The target is a thiamine-binding protein domain-containing protein from Bacteroidota, possibly one domain of it: MSVLVNFAIFPTDKGTSISPYVARVERAIRALGFQSQLGPMSTVVETETMAEALRVLQASYDALAEDCTRVYCTATFDIKQSPMGRMQAKVQSVESKI

The starting design is an 81-residue minibinder: HHNGPETEDDREFREYVQALRQALERAVEIEDPDPFQLRKARQAVQNIQNMLEEFNMQPADFEALKEIKAMLEAFLAAHAQ

The two are predicted to dock like this:
């Protein structure tokens, strides 16, 4: 199975001071052992299971929960019964410029 | 948005807005976007709208985000299927 989760998560109680929090989220994702593609519009992670994709989102929120009182999060899932590797293939075939 | 002196946080946010514009400029060159790219663009519109509503940013960044959102909306309309 291949699950592409495309998501954005950031605090809404910090004004324009979002970059330290986005960096915190990225570190949390990497600490779980997932590779991520951080872009200006969103983050993409590919996982083998839906449970792993949900764990990525939970860890992302947990990274903010201690000191952010309001958090905006959007997520979409593209779930396919196929081998892993779709995230790398999308980068190579058509530049993900969005 | 605010008209006060620029803070360090405001400058970092401007850098993010500039990166977002550069990504958009590359994206509009896509002649045949796949469904994943279209979903990313739609999500980006929602994220930008949330920032416009919730962030107290400088007026120039406010106007830039409105313009970026409009360009993303035009991109989505051009590829509606």
């Amino acid at each position: 199975m291949s699950v592409l989760v495309n998501f954005a998560i950031f605090p809404t109680d910090k004004g324009t001071s979002i970059s330290p929090y986005v960096a915190r989220v990225e570190r949390a994702i990497r600490a779980l052992g997932f590779q991520s593609q951080l872009g200006p519009m969103s983050t993409v992670v590919e996982t083998e299971t839906m449970a792993e994709a949900l764990r990525v989102l939970q860890a992302s929120y947990d990274a903010l929960a201690e000191d952010c009182t309001r958090v905006y999060c959007t997520a979409t899932f593209d779930i396919k019964q196929s081998p892993m590797g779709r995230m790398q293939a999308k980068v190579q075939s058509v530049e993900s410029k969005i | 948005h605010h008209n006060g002196p620029e803070t360090e946080d405001d400058r970092e946010f401007r850098e993010y807005v500039q990166a977002l514009r550069q990504a958009l400029e590359r994206a509009v060159e896509i002649e045949d976007p796949d469904p994943f790219q279209l979903r990313k663009a739609r999500q980006a519109v929602q994220n930008i709208q949330n920032m416009l509503e919730e962030f107290n940013m400088q007026p120039a960044d406010f106007e830039a985000l409105k313009e970026i959102k409009a360009m993303l909306e035009a991109f989505l309309a051009a590829h509606a299927q």

The site spans a sheet and its neighboring loops. The binder's first helix lies along target Thr16 to Ser19, Pro40 and Met41. Its second crosses the target strands bearing Asn6, Phe10, Tyr72, Thr74 and Asp78. All structures and binding effects described here are computed, not measured.

## Step 1: Phe13→Glu and Gln46→Trp

Binder Phe13, in the first helix, rests against target Thr16 and Ile18, while the backbone of Gln46, in the second, hydrogen-bonds to target Tyr72. The mutations are predicted to leave the binder holding the target far less tightly. No reliable bound structure emerges, and the starting design stays. A charge on a nonpolar patch or the bulk of tryptophan could be responsible.

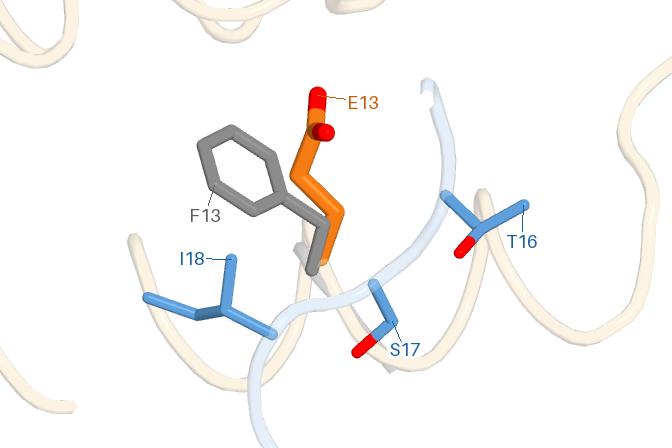
Phe13→Glu, with the old side chain in gray, the new in orange, and target Thr16, Ser17 and Ile18 in blue. Each close-up shows one of several predicted models, with close polar atoms joined by dashes; the text follows the consensus of the predictions, so the two can differ.

## Step 2: Gln43→Leu and Glu54→Asp

In the second helix, Gln43 hydrogen-bonds to target Asn6 and Thr74, and Glu54 touches target Thr12 and pairs with Arg70. Predicted association is on par with the starting design, which is retained. Leu43 covers the same residues without hydrogen bonds, and Asp54 keeps the salt bridge. Nonpolar contact may compensate for the lost bonds.

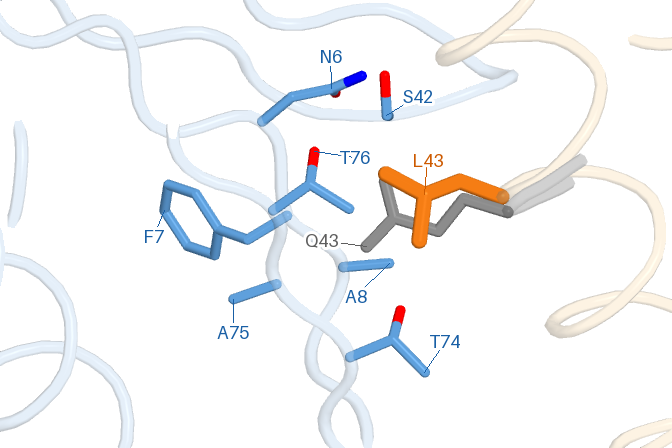
Gln43→Leu beside target Asn6, Thr74 and Thr76.

## Step 3: Gln37→Phe and Lys40→Thr

Early in the second helix, Gln37 has no lasting partner and Lys40 grazes target Asn6, Ser42 and Val44. Computed affinity comes out even, and neither mutation is kept. Phe37 reaches target Met41 and Val94, and Thr40 hydrogen-bonds to target Asn6. Hydrogen bonds lost by binder Gln43 and Asn47 may cancel these gains.

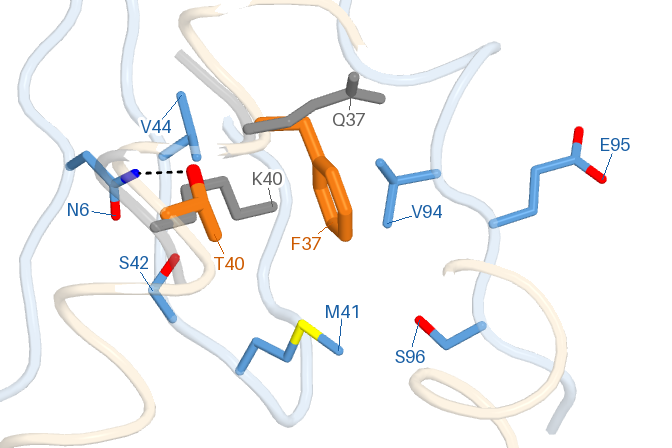
Gln37→Phe and Lys40→Thr near target Asn6, Met41 and Val94.

## Step 4: Asp10→Arg, Phe36→Met and Gln43→Asn

Asp10 hydrogen-bonds to target Thr16, and Gln43 to target Asn6 and Thr74. Phe36 sits among target Leu4, Asn6, Val44 and Lys90. Together the mutations confer greatly diminished predicted binding and are dropped. With no dependable bound structure, the loss cannot be traced to any one of them.

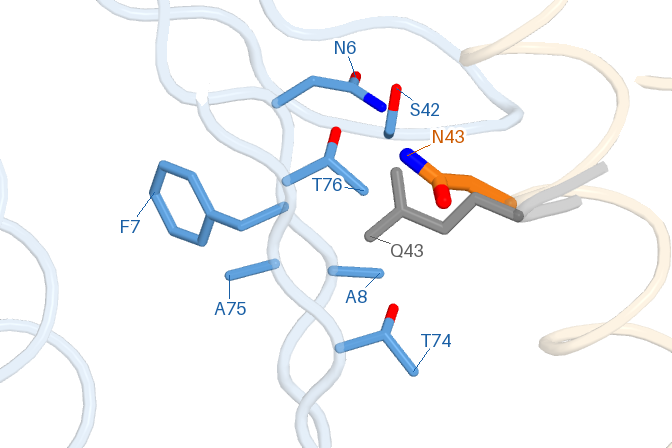
Gln43→Asn, laid onto the earlier design's pose, near target Asn6, Thr74 and Thr76.

## Step 5: Gln37→Leu and Asn50→Val

Gln37 makes no persistent contact, while Asn50, farther along the second helix, leans on target Tyr72. With both replaced, predicted binding is much enhanced, and this becomes the best design so far. Leu37 meets target Glu95 and Ile98, and Val50 touches target Phe10 as well as Tyr72. Nonpolar side chains cost less to bury than amides, which may explain the pair's gain.

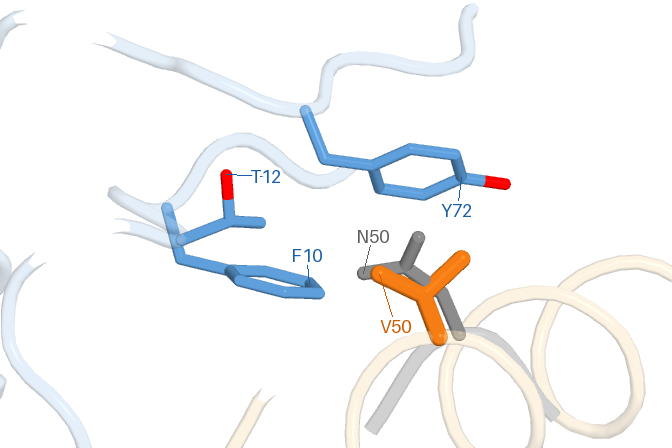
Asn50→Val beside target Phe10, Thr12 and Tyr72.

## Step 6: Asp9→Thr and Arg39→Thr

Asp9, in the first helix, hydrogen-bonds to target Ser17, and Arg39, in the second, forms a salt bridge with target Asp78. For modelled binding the pair is neutral, and it is set aside. Thr9 lies against target Thr16 and Ser17, and Thr39 against target Thr76. The polar links seem worth no more than the packing that replaces them.

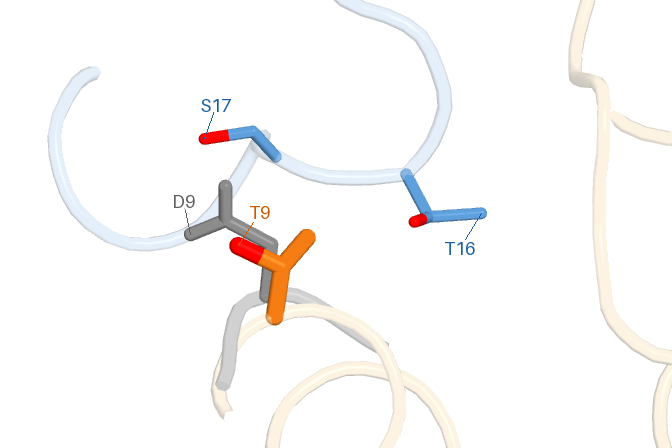
Asp9→Thr beside target Thr16 and Ser17.

## Step 7: Glu12→Ser, Ala23→Trp and Glu54→Trp

In the first helix, Glu12 hydrogen-bonds to target Ser19 and Ala23 touches target Ile98. Glu54 pairs with target Arg70. The variant is predicted to bind less tightly and is discarded. Trp23 contacts target Pro40 and Met41, and Trp54 target Thr12 and Arg70, but the hydrogen bond and salt bridge are gone. Binder Leu20 also leaves target Pro40, which suggests crowding.

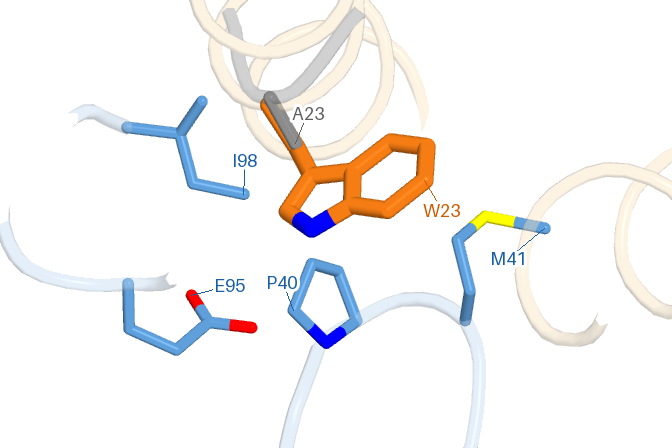
Ala23→Trp among target Pro40, Met41, Glu95 and Ile98.

## Step 8: Phe13→Val

Phe13 now rests on target Thr16. With valine there, predicted association is strongly disfavored relative to the best design so far, so phenylalanine stays. Val13 still reaches Thr16, but binder Asn47 and Met51 both lose target Phe10. The large ring may help seat the wider interface in a way that a short, branched side chain cannot.

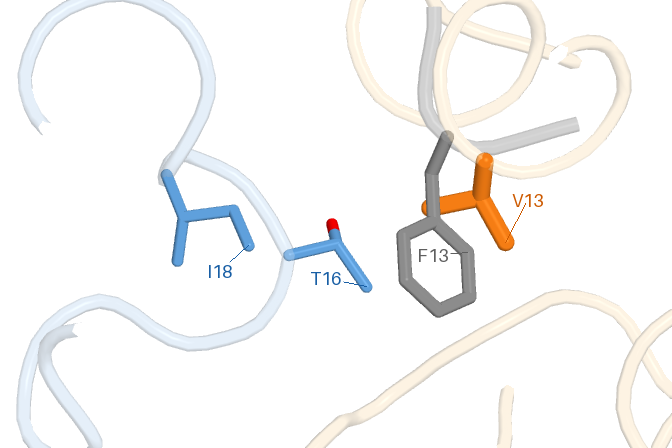
Phe13→Val beside target Thr16 and Ile18.

## Step 9: Arg39→Asn and Gln46→Met

Arg39 pairs with target Asp78, and Gln46 only brushes target Tyr72 and Thr74. Expected affinity comes out even, and the mutations are not carried forward. Asn39 hydrogen-bonds to target Thr76, and Met46 lies on target Thr74. Again the salt bridge appears replaceable.

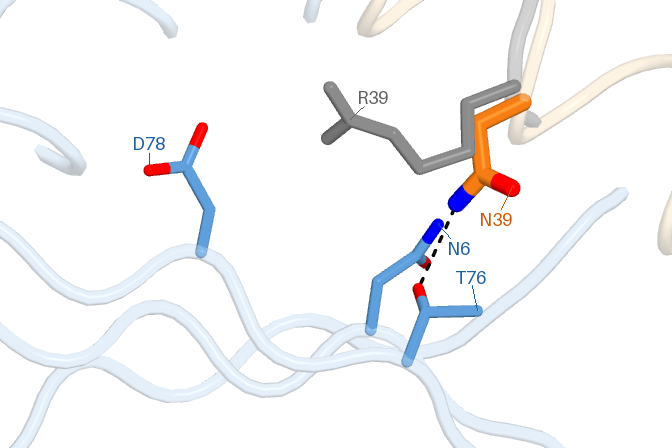
Arg39→Asn near target Asn6, Thr76 and Asp78.

## Step 10: Leu24→Val, Ala27→His and Gln43→Asn

Late in the first helix, Leu24 and Ala27 scarcely reach target Met41 and Ile98, respectively. Gln43 hydrogen-bonds to target Asn6 and Thr74. The mutations confer improved predicted binding, and all three are kept. Val24, His27 and the unchanged Ala23 gather around target Met41, while Asn43 bonds to target Thr76. Closer enclosure of the methionine is a plausible cause, though no mutation is tested alone.

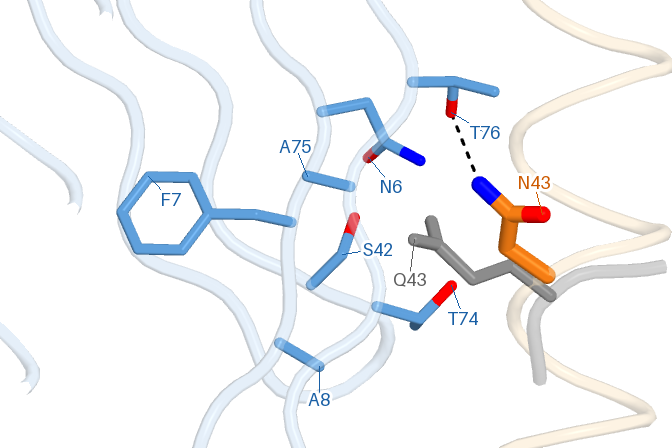
Gln43→Asn beside target Asn6, Thr74 and Thr76.

## Step 11: Ala41→Leu and Phe55→Val

Binder Ala41 grazes target Met41. Phe55, in the loop after the second helix, spans target Phe10, Gly15, Thr16 and Ile18. With these mutations computed binding is reduced, and they are dropped. Leu41 gains contact with the methionine, but Val55 reaches only Thr16 and Ile18. Losing the ring's broad coverage may outweigh that gain.

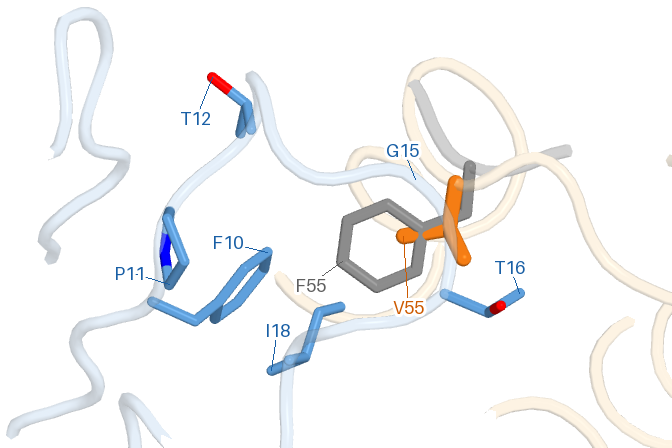
Phe55→Val near target Phe10, Gly15, Thr16 and Ile18.

## Step 12: Gln46→Ala

Gln46 lies at the fringe of target Tyr72 and Thr74. For computed binding, trimming it is neutral, and the best design so far stands. Ala46 merely skims Tyr72, so the glutamine side chain apparently contributes little.

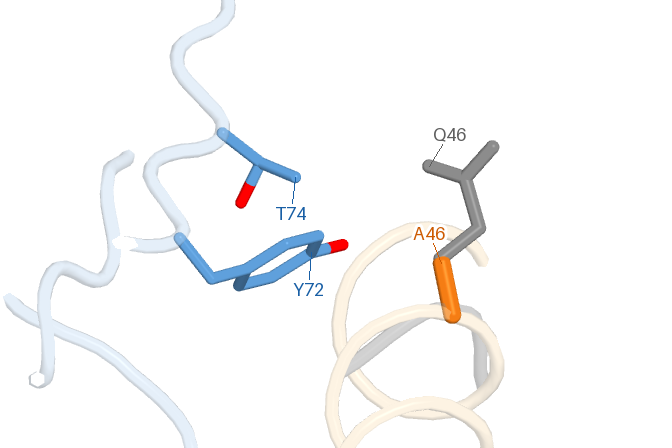
Gln46→Ala beside target Tyr72 and Thr74.

## Step 13: Asp9→Thr, Ala23→Leu and Met57→Leu

Asp9 bonds to target Ser17, Ala23 sits on target Pro40 and Met41, and the loop residue Met57 brushes target Thr16. The variant is predicted to hold the target less tightly and is not kept. Each new residue retains those partners, but binder Val24 loses target Met41. Since Thr9 appears in the neutral pair of step 6, crowding by Leu23 is a likelier cause, though Leu57 may contribute.

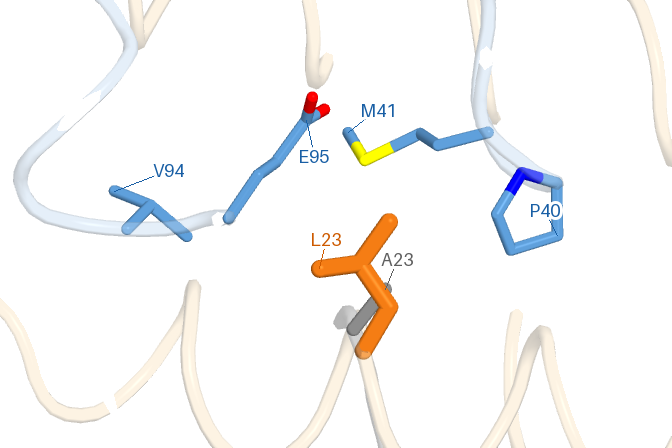
Ala23→Leu near target Pro40, Met41 and Val94.

## Step 14: Glu12→Ile, Ala23→Glu and Phe36→Tyr

Glu12 bonds to target Ser19, Ala23 touches target Pro40 and Met41, and Phe36 nestles among target Leu4, Asn6, Val44 and Lys90. Modelled association is disfavored, and the mutations are dropped. Ile12 cannot make the hydrogen bond, Glu23 brings charge against nonpolar side chains, and Tyr36 retains only Lys90. Any of these could account for the loss.

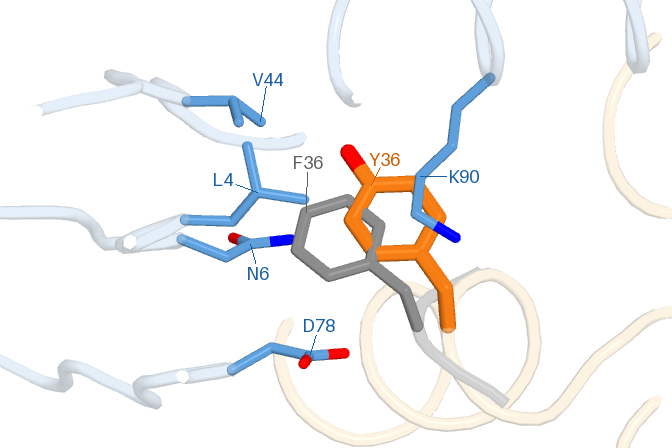
Phe36→Tyr among target Leu4, Asn6, Val44 and Lys90.

## Step 15: Arg39→Gly

Arg39 still forms its salt bridge with target Asp78. The glycine variant's predicted affinity comes out ahead, making it the best design so far. Gly39 has no stable contact, but binder Phe36 gains target Asp78, Asn43 gains target Thr74, and Asn47 gains target Phe10 while losing its bond to Tyr72. Removing the side chain may let neighbors settle closer, which could explain why the paired threonine and asparagine mutations only break even.

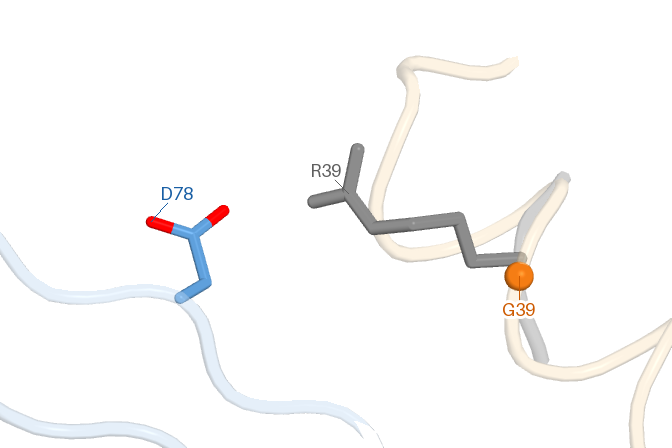
Arg39→Gly beside target Asp78.

## Step 16: Ala19→Glu and Glu54→Asn

Ala19, in the first helix, touches target Pro40, and Glu54 contacts target Thr12 and Arg70. With both replaced, binding is expected to be maintained, and neither mutation is adopted. Glu19 keeps Pro40, while Asn54 keeps Thr12 but loses the salt bridge. That ion pair also seems dispensable.

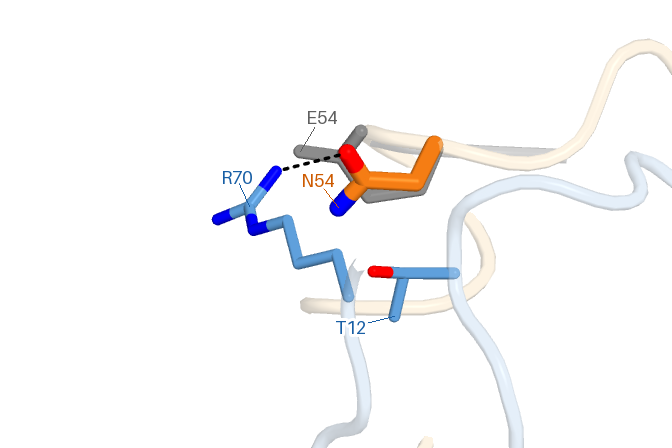
Glu54→Asn beside target Thr12 and Arg70.

## Step 17: Leu20→Val, Val24→Trp and Arg26→Trp

Along the first helix, Leu20 covers target Pro40 and Met41, Val24 touches the same methionine, and Arg26 grazes target Val94. For predicted binding the set is severely detrimental, and it is discarded. Val20 and Trp24 keep their partners and Trp26 reaches target Ile98, but binder His27 and Lys40 lose Met41. The altered sizes probably disrupt the fit around it.

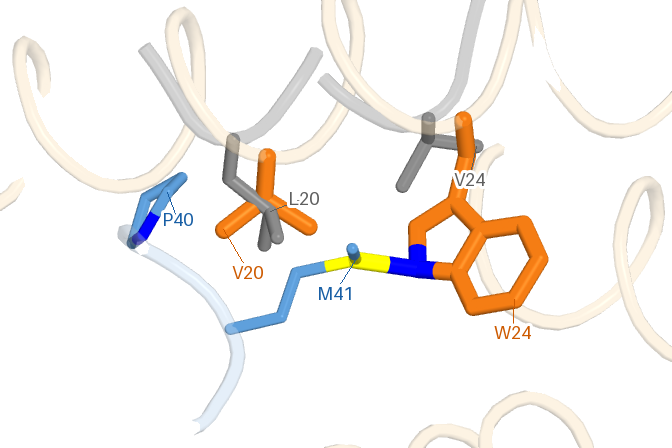
Leu20→Val and Val24→Trp beside target Pro40 and Met41.

## Step 18: Ala19→Leu and Ala41→Asp

Ala19 rests on target Pro40, and binder Ala41 just reaches target Met41. The variant is expected to bind less tightly and is not kept. Both positions keep their contacts, but binder Ala23 and Lys40 lose Met41. Aspartate, charged and a poor helix former, may unsettle this region, though its effect cannot be separated from the leucine's.

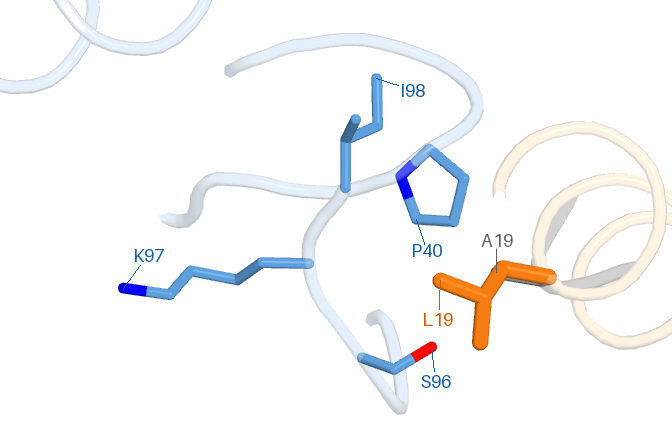
Ala19→Leu near target Pro40, Lys97 and Ile98.

## What the target wants

The best design overall comes from step 15: HHNGPETEDDREFREYVQALRQAVERHVEIEDPDPFLLGKARNAVQNIQVMLEEFNMQPADFEALKEIKAMLEAFLAAHAQ

It carries Leu24→Val, Ala27→His, Gln37→Leu, Arg39→Gly, Gln43→Asn and Asn50→Val, and is predicted to bind far better than the start, with a confidently modelled interface.

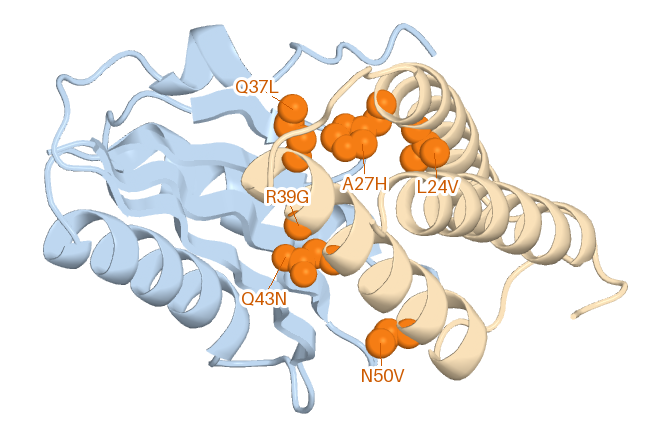
The final complex, with the target in pale blue, the binder in pale orange, and side chains that differ from the start as orange spheres.

The predictions favor closely fitted, largely nonpolar packing. Around target Pro40 and Met41, this comes from binder Tyr16, Leu20, a small Ala23, Val24 and His27. Around target Phe10, it comes from binder Val50, Met51 and Phe55, with Asn43 and Asn47 hydrogen-bonding to target Thr76 and Thr74 nearby. Leucine at binder position 37 is favored in combination with Val50. Phenylalanine is preferred at 13, where the evidence is direct, and probably at 36 and 55, where it changes only alongside other residues. At 39, glycine fares best of the residues tried.

The salt bridges to target Asp78 and Arg70 appear optional, as does the glutamine at binder position 46. The predictions weigh against replacing those three phenylalanines and, less certainly, against adding bulk at 24, adding bulk or charge at 23 and 41, or giving up the hydrogen bond from Glu12 to target Ser19. A side chain can keep its own contacts while its neighbors lose theirs, so the favored residue is one that lets the whole face seat well.